Client: The target is a bacterial class II glutamine amidotransferase, possibly just one domain of it: MCRFVAYIGPPILANDLLYKPRNSLVVAQSVNAGEMSVAVNGDGFGVGWYVPELDSEPCVFRSIKPAWSDANLRNLARKIYSPLIFAHIRAATPGFPVEEVNSHPFMYGKLMFMHNGMIGGFRQIRRKLLRMLSDVAYDAILGSTDSEHFFGLILNHIEDPWGDVTCNDMVYALHRALDDLSTLLIEAGVREHSYLNVALTNGTSIVALRYTTNPDVQPASLYYALGRRYNAEVEGCVVEPAPEGKRPVMVLIASEPITARRTDWIKVERNAMMIVDETLRIRFESVELPFERVFFDYEHDEEFDDATPRTP

The starting design is a 65-residue minibinder: MFSIFRYLRKEIKKRFGDKLDKYGRPKNKKNKSLSFKLKTKSGRILHAELDKDGRISYYYEDDDD

Predicted starting complex, target first:
Amino acid sequence: MCRFVAYIGPPILANDLLYKPRNSLVVAQSVNAGEMSVAVNGDGFGVGWYVPELDSEPCVFRSIKPAWSDANLRNLARKIYSPLIFAHIRAATPGFPVEEVNSHPFMYGKLMFMHNGMIGGFRQIRRKLLRMLSDVAYDAILGSTDSEHFFGLILNHIEDPWGDVTCNDMVYALHRALDDLSTLLIEAGVREHSYLNVALTNGTSIVALRYTTNPDVQPASLYYALGRRYNAEVEGCVVEPAPEGKRPVMVLIASEPITARRTDWIKVERNAMMIVDETLRIRFESVELPFERVFFDYEHDEEFDDATPRTP
Amino acid sequence: MFSIFRYLRKEIKKRFGDKLDKYGRPKNKKNKSLSFKLKTKSGRILHAELDKDGRISYYYEDDDD
């Protein structure tokens, strides 16, 4: 089971994000997975960050080693200080890994991308997927994983990954990549379902997705937290709320809540895109496939008279 | 189970039903979106929009926090 965390806001140390939280990605979440594992290849992790003072491109450190045991990560994290940090771990499950170890985040131009889940029937569509890519998007794919190929579909709709890629450009590209994926799977007669929890950034905004094609299950969880400051001086870390009359200026997005207080966190809706724009305002958009729209209408036959939106 | 999008789709049908086609998309493609706002039980204002493709978006109007 893969997990990730994304941060955007006032600069923080990667150490304070990855090691200090009560349910930290590197320590708590990785240790539980390791205790369950039979000896397997495929543990891997990555950390990506921006240093806007230097340039607009991200820096990524990736490894196939277990994150909890990597002294280089522990040492490096004490010096990564950034307003935007992505981190991803691959948690081993009992038995054998289902896919090759490839560490996220993937990067190309100004962009970083993380995925948790799988594209059902990917092998059946890989060749056609590659044939539809521009030279730029094709050149960005260095491995063979479904995650990286989906990043390729996103890049196929970005005019210039080194140019002025906006938040809305990423929203558009992600929607188009999902449409392309749906077309490829349908034309190939694929019946397997896909699971796409995603985070995508241009260094100043984040587009996240919690999505499955499977109507019978909930996609893996995705949570967000908002506040004025990520406070790692409190044991287990907390998100400090914005003062009255002020809006939040930091956003966390994670597979699981990481801080000491569960009430810091709100679950992203099923089949929703979460958009954190360049001013850190957030909005949500529904994500549907054509046949899912018909199915979604049947589910609206259930009455719900509570007008109050709810968190998980 | 509760879903904000399921709730908003129901509100859209209630408020704009005669302006929607059978797939829940705006009939008039000249108007790019249909929008409304509502007040939640907690007192927050939620803004919702239906675009020409039937996609729902929302955000909370919450500058007092």
């Amino acid at each position: 089971m893969c997990r990730f965390v994304a941060y955007i806001g006032p600069p923080i140390l990667a150490n304070d994000l990855l090691y200090k939280p009560r349910n930290s990605l590197v320590v708590a979440q990785s240790v539980n997975a390791g205790e369950m594992s039979v000896a397997v290849n495929g543990d891997g992790f990555g950390v990506g960050w921006y240093v806007p003072e230097l340039d607009s491109e991200p820096c990524v450190f990736r490894s196939i080693k277990p994150a909890w045991s990597d002294a280089n990560l522990r040492n490096l994290a004490r010096k990564i200080y950034s307003p935007l940090i992505f981190a991803h771990i691959r948690a081993a499950t009992p038995g054998f890994p289902v896919e090759e170890v490839n560490s996220h985040p993937f990067m190309y131009g100004k962009l970083m991308f993380m995925h948790n889940g799988m594209i059902g029937g990917f092998r059946q569509i890989r060749r056609k997927l590659l044939r539809m890519l521009s030279d730029v998007a094709y050149d960005a794919i260095l491995g063979s994983t479904d995650s990286e190929h989906f990043f390729g579909l996103i890049l196929n709709h970005i005019e210039d990954p080194w140019g002025d890629v906006t938040c809305n450009d990423m929203v558009y590209a992600l929607h188009r990549a999902l449409d392309d994926l749906s077309t490829l799977l349908i034309e190939a007669g694929v019946r397997e379902h896909s699971y796409l929890n995603v985070a995508l950034t241009n260094g100043t905004s984040i587009v996240a997705l919690r999505y499955t094609t499977n109507p019978d299950v909930q996609p893996a969880s995705l949570y967000y937290a908002l506040g004025r400051r990520y406070n790692a001086e409190v044991e287990g870390c907390v998100v400090e709320p914005a003062p009255e009359g002020k809006r939040p200026v930091m956003v966390l997005i994670a597979s699981e809540p990481i801080t000491a207080r569960r009430t810091d966190w709100i679950k992203v809706e099923r089949n929703a895109m979460m958009i954190v724009d360049e001013t850190l305002r957030i909005r949500f958009e529904s994500v549907e496939l054509p046949f899912e729209r018909v199915f979604f209408d049947y589910e609206h036959d259930e009455e719900f008279d509570d007008a109050t939106p709810r968190t998980p | 189970m509760f879903s904000i999008f399921r709730y908003l789709r129901k509100e859209i049908k209630k408020r704009f039903g005669d302006k929607l086609d059978k797939y829940g998309r705006p009939k008039n493609k000249k108007n790019k979106s249909l929008s409304f706002k509502l007040k939640t039980k907690s007192g927050r204002i939620l803004h919702a929009e239906l675009d020409k493709d039937g996609r729902i978006s929302y955000y909370y109007e919450d500058d007092d926090d």

Where does it sit?

Consultant: Its third strand pairs with the target strand carrying F284 and S286, while its first helix lies against target E269 and A272. The structures are computed rather than measured, so every effect on binding is a prediction.

Client: With Y23→N, does the binder hold the target more firmly?

Consultant: No, it is predicted to hold about as firmly as before. Neither tyrosine nor asparagine keeps a contact with the target from this binder loop, although the pose shifts. The parent sequence, meaning the best design so far, stays unchanged.

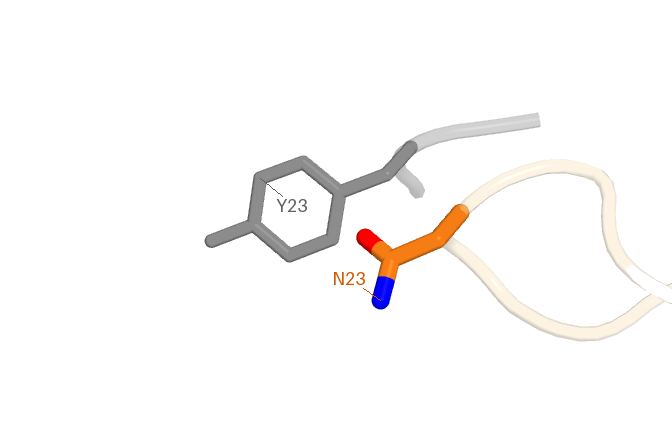
Y23→N has no target residue near enough to draw; close-ups show old side chains in gray, new ones in orange and target residues in blue. Throughout, dashed lines are the polar contacts of just the one model drawn; the description keeps to bonds found in a majority of the models.

Client: Does binding drop for the R9→S candidate?

Consultant: No, predicted binding holds steady. Serine in the first helix gives up arginine's salt bridge to target E288, but the binder shifts and its D62 gains one with target R281. The two may offset each other. The parent sequence keeps R9.

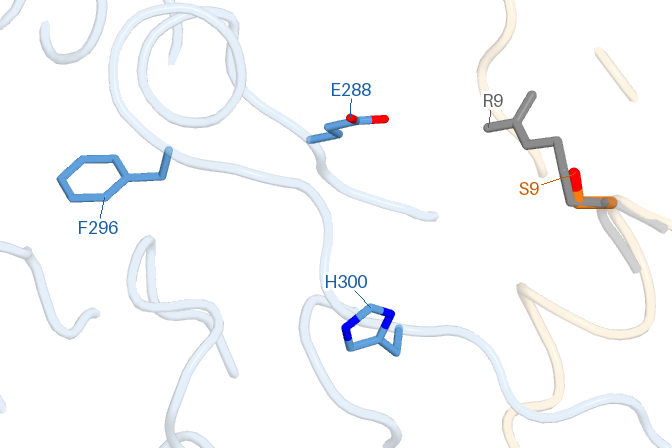
R9→S is shown with target E288, F296 and H300.

Client: What does S57→D do to complex formation?

Consultant: Complex formation is predicted to be strongly disfavoured. Serine on the binder's third strand rests against target E285; with aspartate, no reliable placement emerges. A negative charge beside that glutamate plausibly causes repulsion. The swap is dropped.

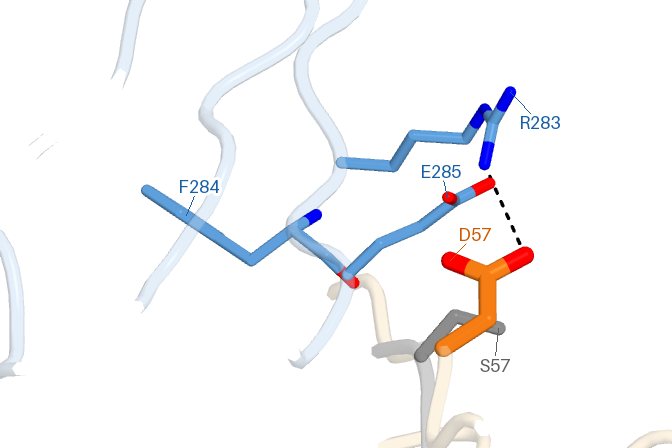
S57→D is shown with target R283, F284 and E285.

Client: Would R55→M give a firmer hold?

Consultant: No, the expected hold is far weaker. Arginine on the third strand hydrogen-bonds to target H175 and lies against both it and E285. Methionine is long but lacks the charged, hydrogen-bonding tip, which may be what suits this polar patch. This candidate has no dependable pose to inspect, and R55 stays.

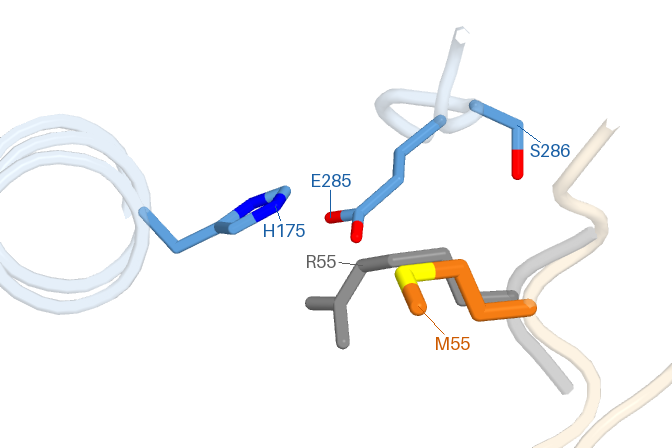
R55→M appears beside target H175, E285 and S286.

Client: Take K41→S. Does binding fall?

Consultant: No, it stays level in the prediction. Lysine in this binder loop leans on target T308, which serine only grazes. The pose shifts, and binder D62 again picks up target R281, so the lost contact may be minor or compensated. K41 remains.

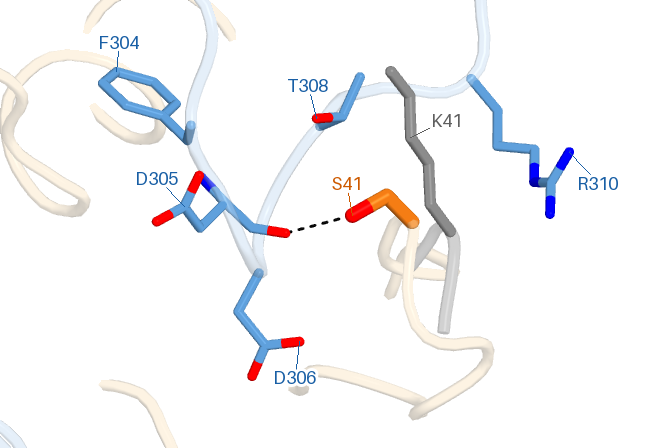
K41→S appears with target F304, D305, D306, T308 and R310.

Client: How does S57→N affect complex formation?

Consultant: It is predicted to be disfavoured. Asparagine keeps the contact with target E285 and adds a hydrogen bond to target R283, but the shifted pose brings binder D51 near E285, like charge against like. Together with the aspartate result, this suggests the position prefers a small side chain, with negative charge an added burden. Serine stays.

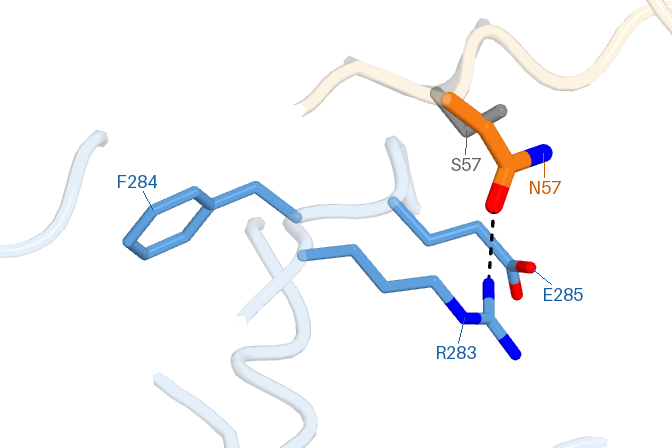
S57→N is drawn with target R283, F284 and E285.

Client: Does the F5→L candidate grip more tightly?

Consultant: No, its modelled grip is looser. From the first helix, phenylalanine spreads across target E269, A272, F284, E285 and S286. Leucine reaches only S286. It is still hydrophobic, but apparently cannot cover the surface that the flat ring does. The parent sequence retains F5.

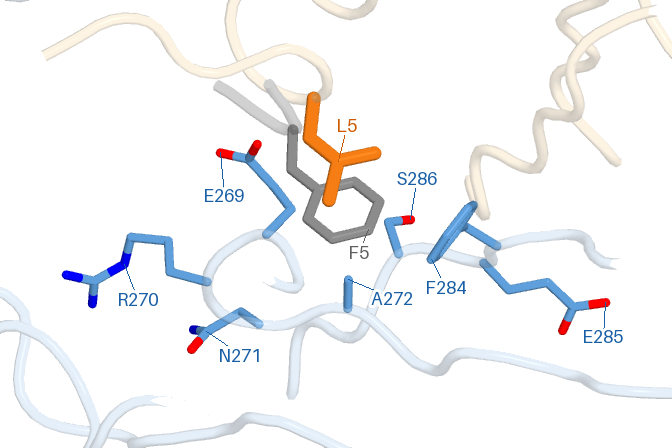
F5→L is shown among target residues including E269, A272, F284 and S286.

Client: Judge I4→Y: does binding drop?

Consultant: No, predicted binding climbs. Isoleucine in the first helix rests on target E269. With tyrosine, the pose adjusts so that the residue's backbone hydrogen-bonds to E269, and it also meets target P309. Aromatic rings often sit well against proline, and the repositioning may help too. This candidate becomes the parent sequence.

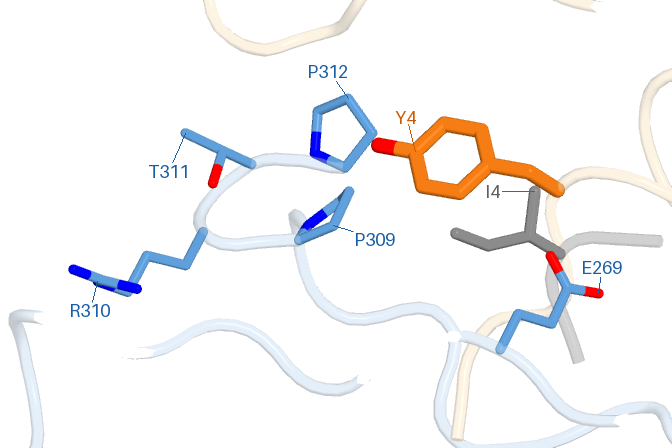
I4→Y is shown with target E269 and P309 through P312.

Client: On that parent sequence, what is the outlook for complex formation with F5→Y?

Consultant: It is predicted to be disfavoured. The binder adopts a different pose, with tyrosine against target S286, E288, E292 and F296 and hydrogen-bonded to E288. The added hydroxyl may fit poorly where phenylalanine sits, by target A272 and F284. F5 is kept.

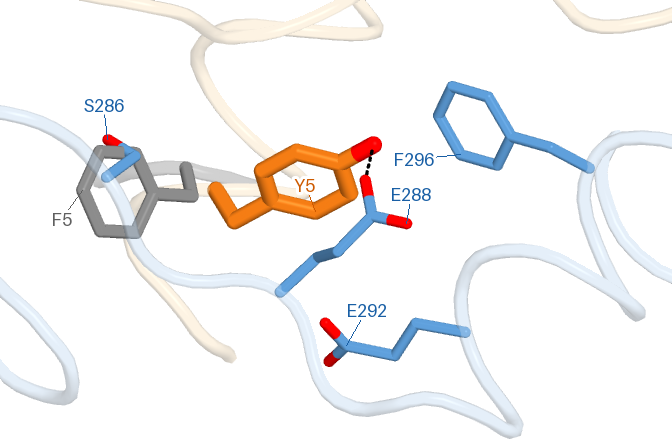
F5→Y is shown with target S286, E288, E292 and F296, with the old binder laid onto the new pose.

Client: Would the binder hold on more firmly with R6→L?

Consultant: No, less firmly, according to the prediction. Arginine in the first helix touches target E302, whereas leucine finds no lasting partner. As the pose shifts, binder D62 loses its packing against target R247, though binder R9 gains a salt bridge to target E288. A positive side chain may suit that acidic stretch of the target better, and R6 stays.

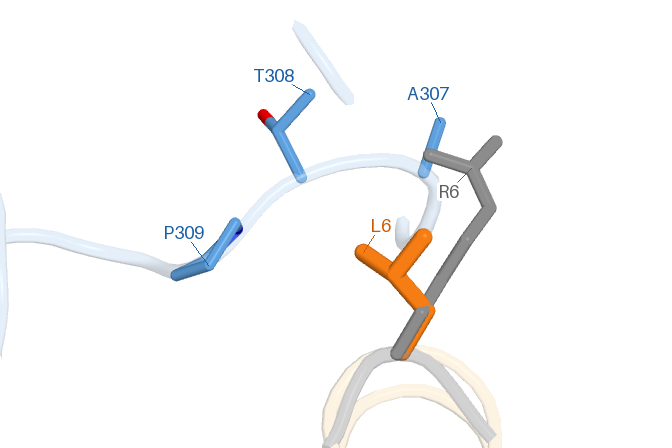
R6→L appears with target A307, T308 and P309, with the old binder superimposed on the new pose.

Client: Does K10→Q lower binding?

Consultant: Yes, computed binding drops. This first-helix lysine only brushes target E303, and glutamine has no stable contact, so the local change explains little. However, binder S3 and Y4 both lose their hydrogen bonds to target E269 as the pose moves, which may be the cost. The swap is not kept.

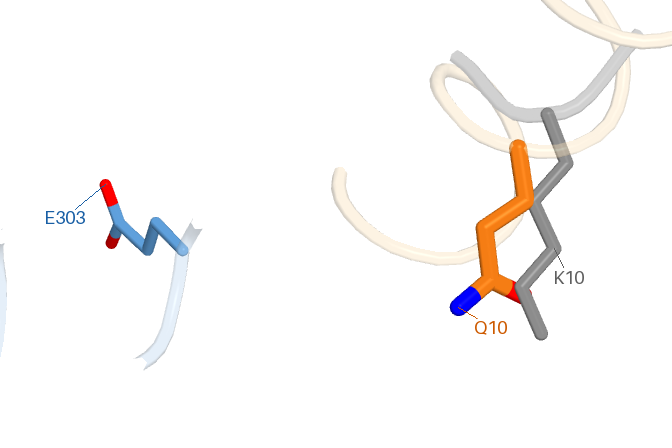
K10→Q is drawn beside target E303.

Client: What happens to complex formation with D62→E?

Consultant: It is predicted to be essentially unaffected. In this binder loop, either acid lies against target R247 and forms a salt bridge with target R281. The extra length seems to add nothing, so the parent sequence stands.

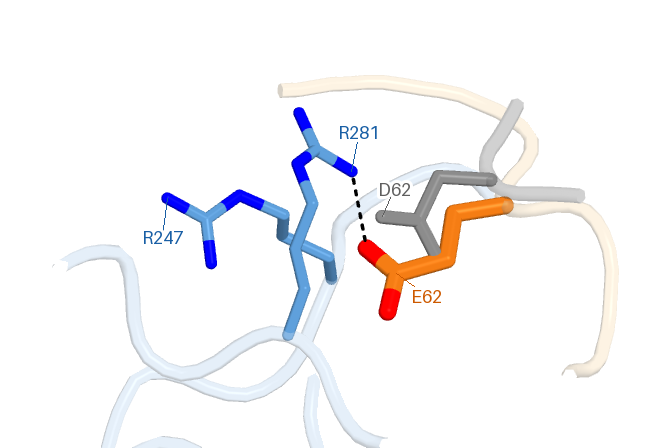
D62→E is shown with target R247 and R281.

Client: Is the hold any firmer with M1→S?

Consultant: No, the expected hold is about the same. In the parent sequence, the binder's terminal methionine touches target K267, while serine has no persistent contact. That packing appears dispensable, but the swap is not carried forward.

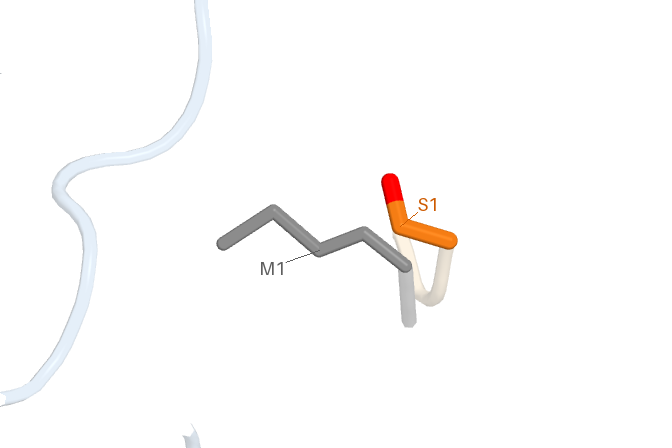
M1→S is shown with the old binder laid onto the new pose and no target residue close enough to draw.

Client: Consider D62→Y. Does binding drop?

Consultant: No, predicted binding climbs sharply. Tyrosine gives up the salt bridge to target R281 but extends the packing from target R247 to K246 and P248. The ring probably suits proline and the long hydrocarbon stems of lysine and arginine. In the shifted pose, binder D63 also gains a backbone-to-backbone hydrogen bond with target G245, and binder D65 a salt bridge with target R247, so the benefit may be spread along the tail. The swap is kept.

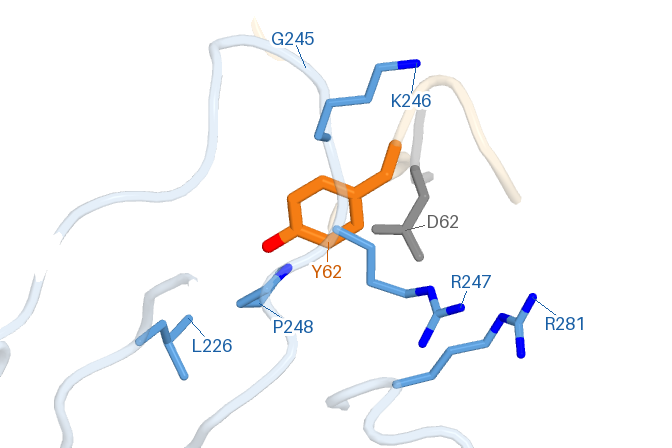
D62→Y appears with target L226, G245, K246, R247, P248 and R281.

Client: Which design comes out best overall?

Consultant: The one carrying I4→Y and D62→Y, which has a confidently modelled interface and is predicted to bind far better than the start: MFSYFRYLRKEIKKRFGDKLDKYGRPKNKKNKSLSFKLKTKSGRILHAELDKDGRISYYYEYDDD

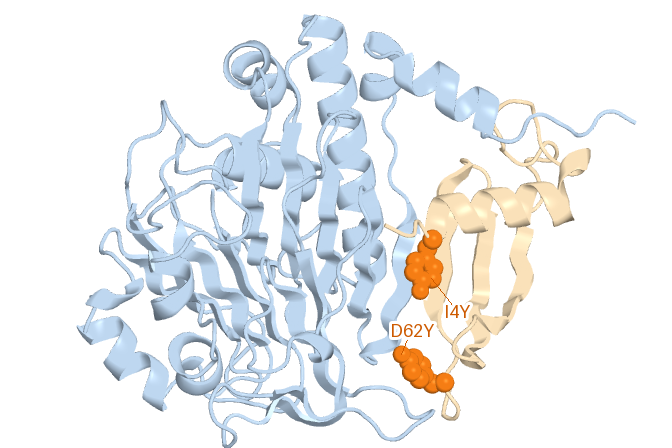
The whole final complex shows the target in pale blue, the binder in pale orange and the side chains changed from the start as orange spheres.

Client: So what does this target want from a binder?

Consultant: The predictions favour a paired strand, with binder I56 and Y58 making backbone hydrogen bonds to target S286 and F284. Along it, they prefer arginine at binder position 55, against target H175, and a small, neutral serine at 57, beside target E285. In the first helix, they favour tyrosine at 4, its backbone bonded to target E269, phenylalanine at 5 over target A272 and F284, and positive side chains at 6 and 10. In the tail, they favour tyrosine at 62 against target K246 through P248, with binder D65 pairing with target R247 and R281.

They argue against methionine at binder position 55, aspartate or asparagine at 57, leucine or tyrosine at 5, leucine at 6 and glutamine at 10. The swaps at 1, 9, 23 and 41 make little predicted difference. A new hydrogen bond alone is no assurance of improvement, so weigh each swap by what happens across the whole interface.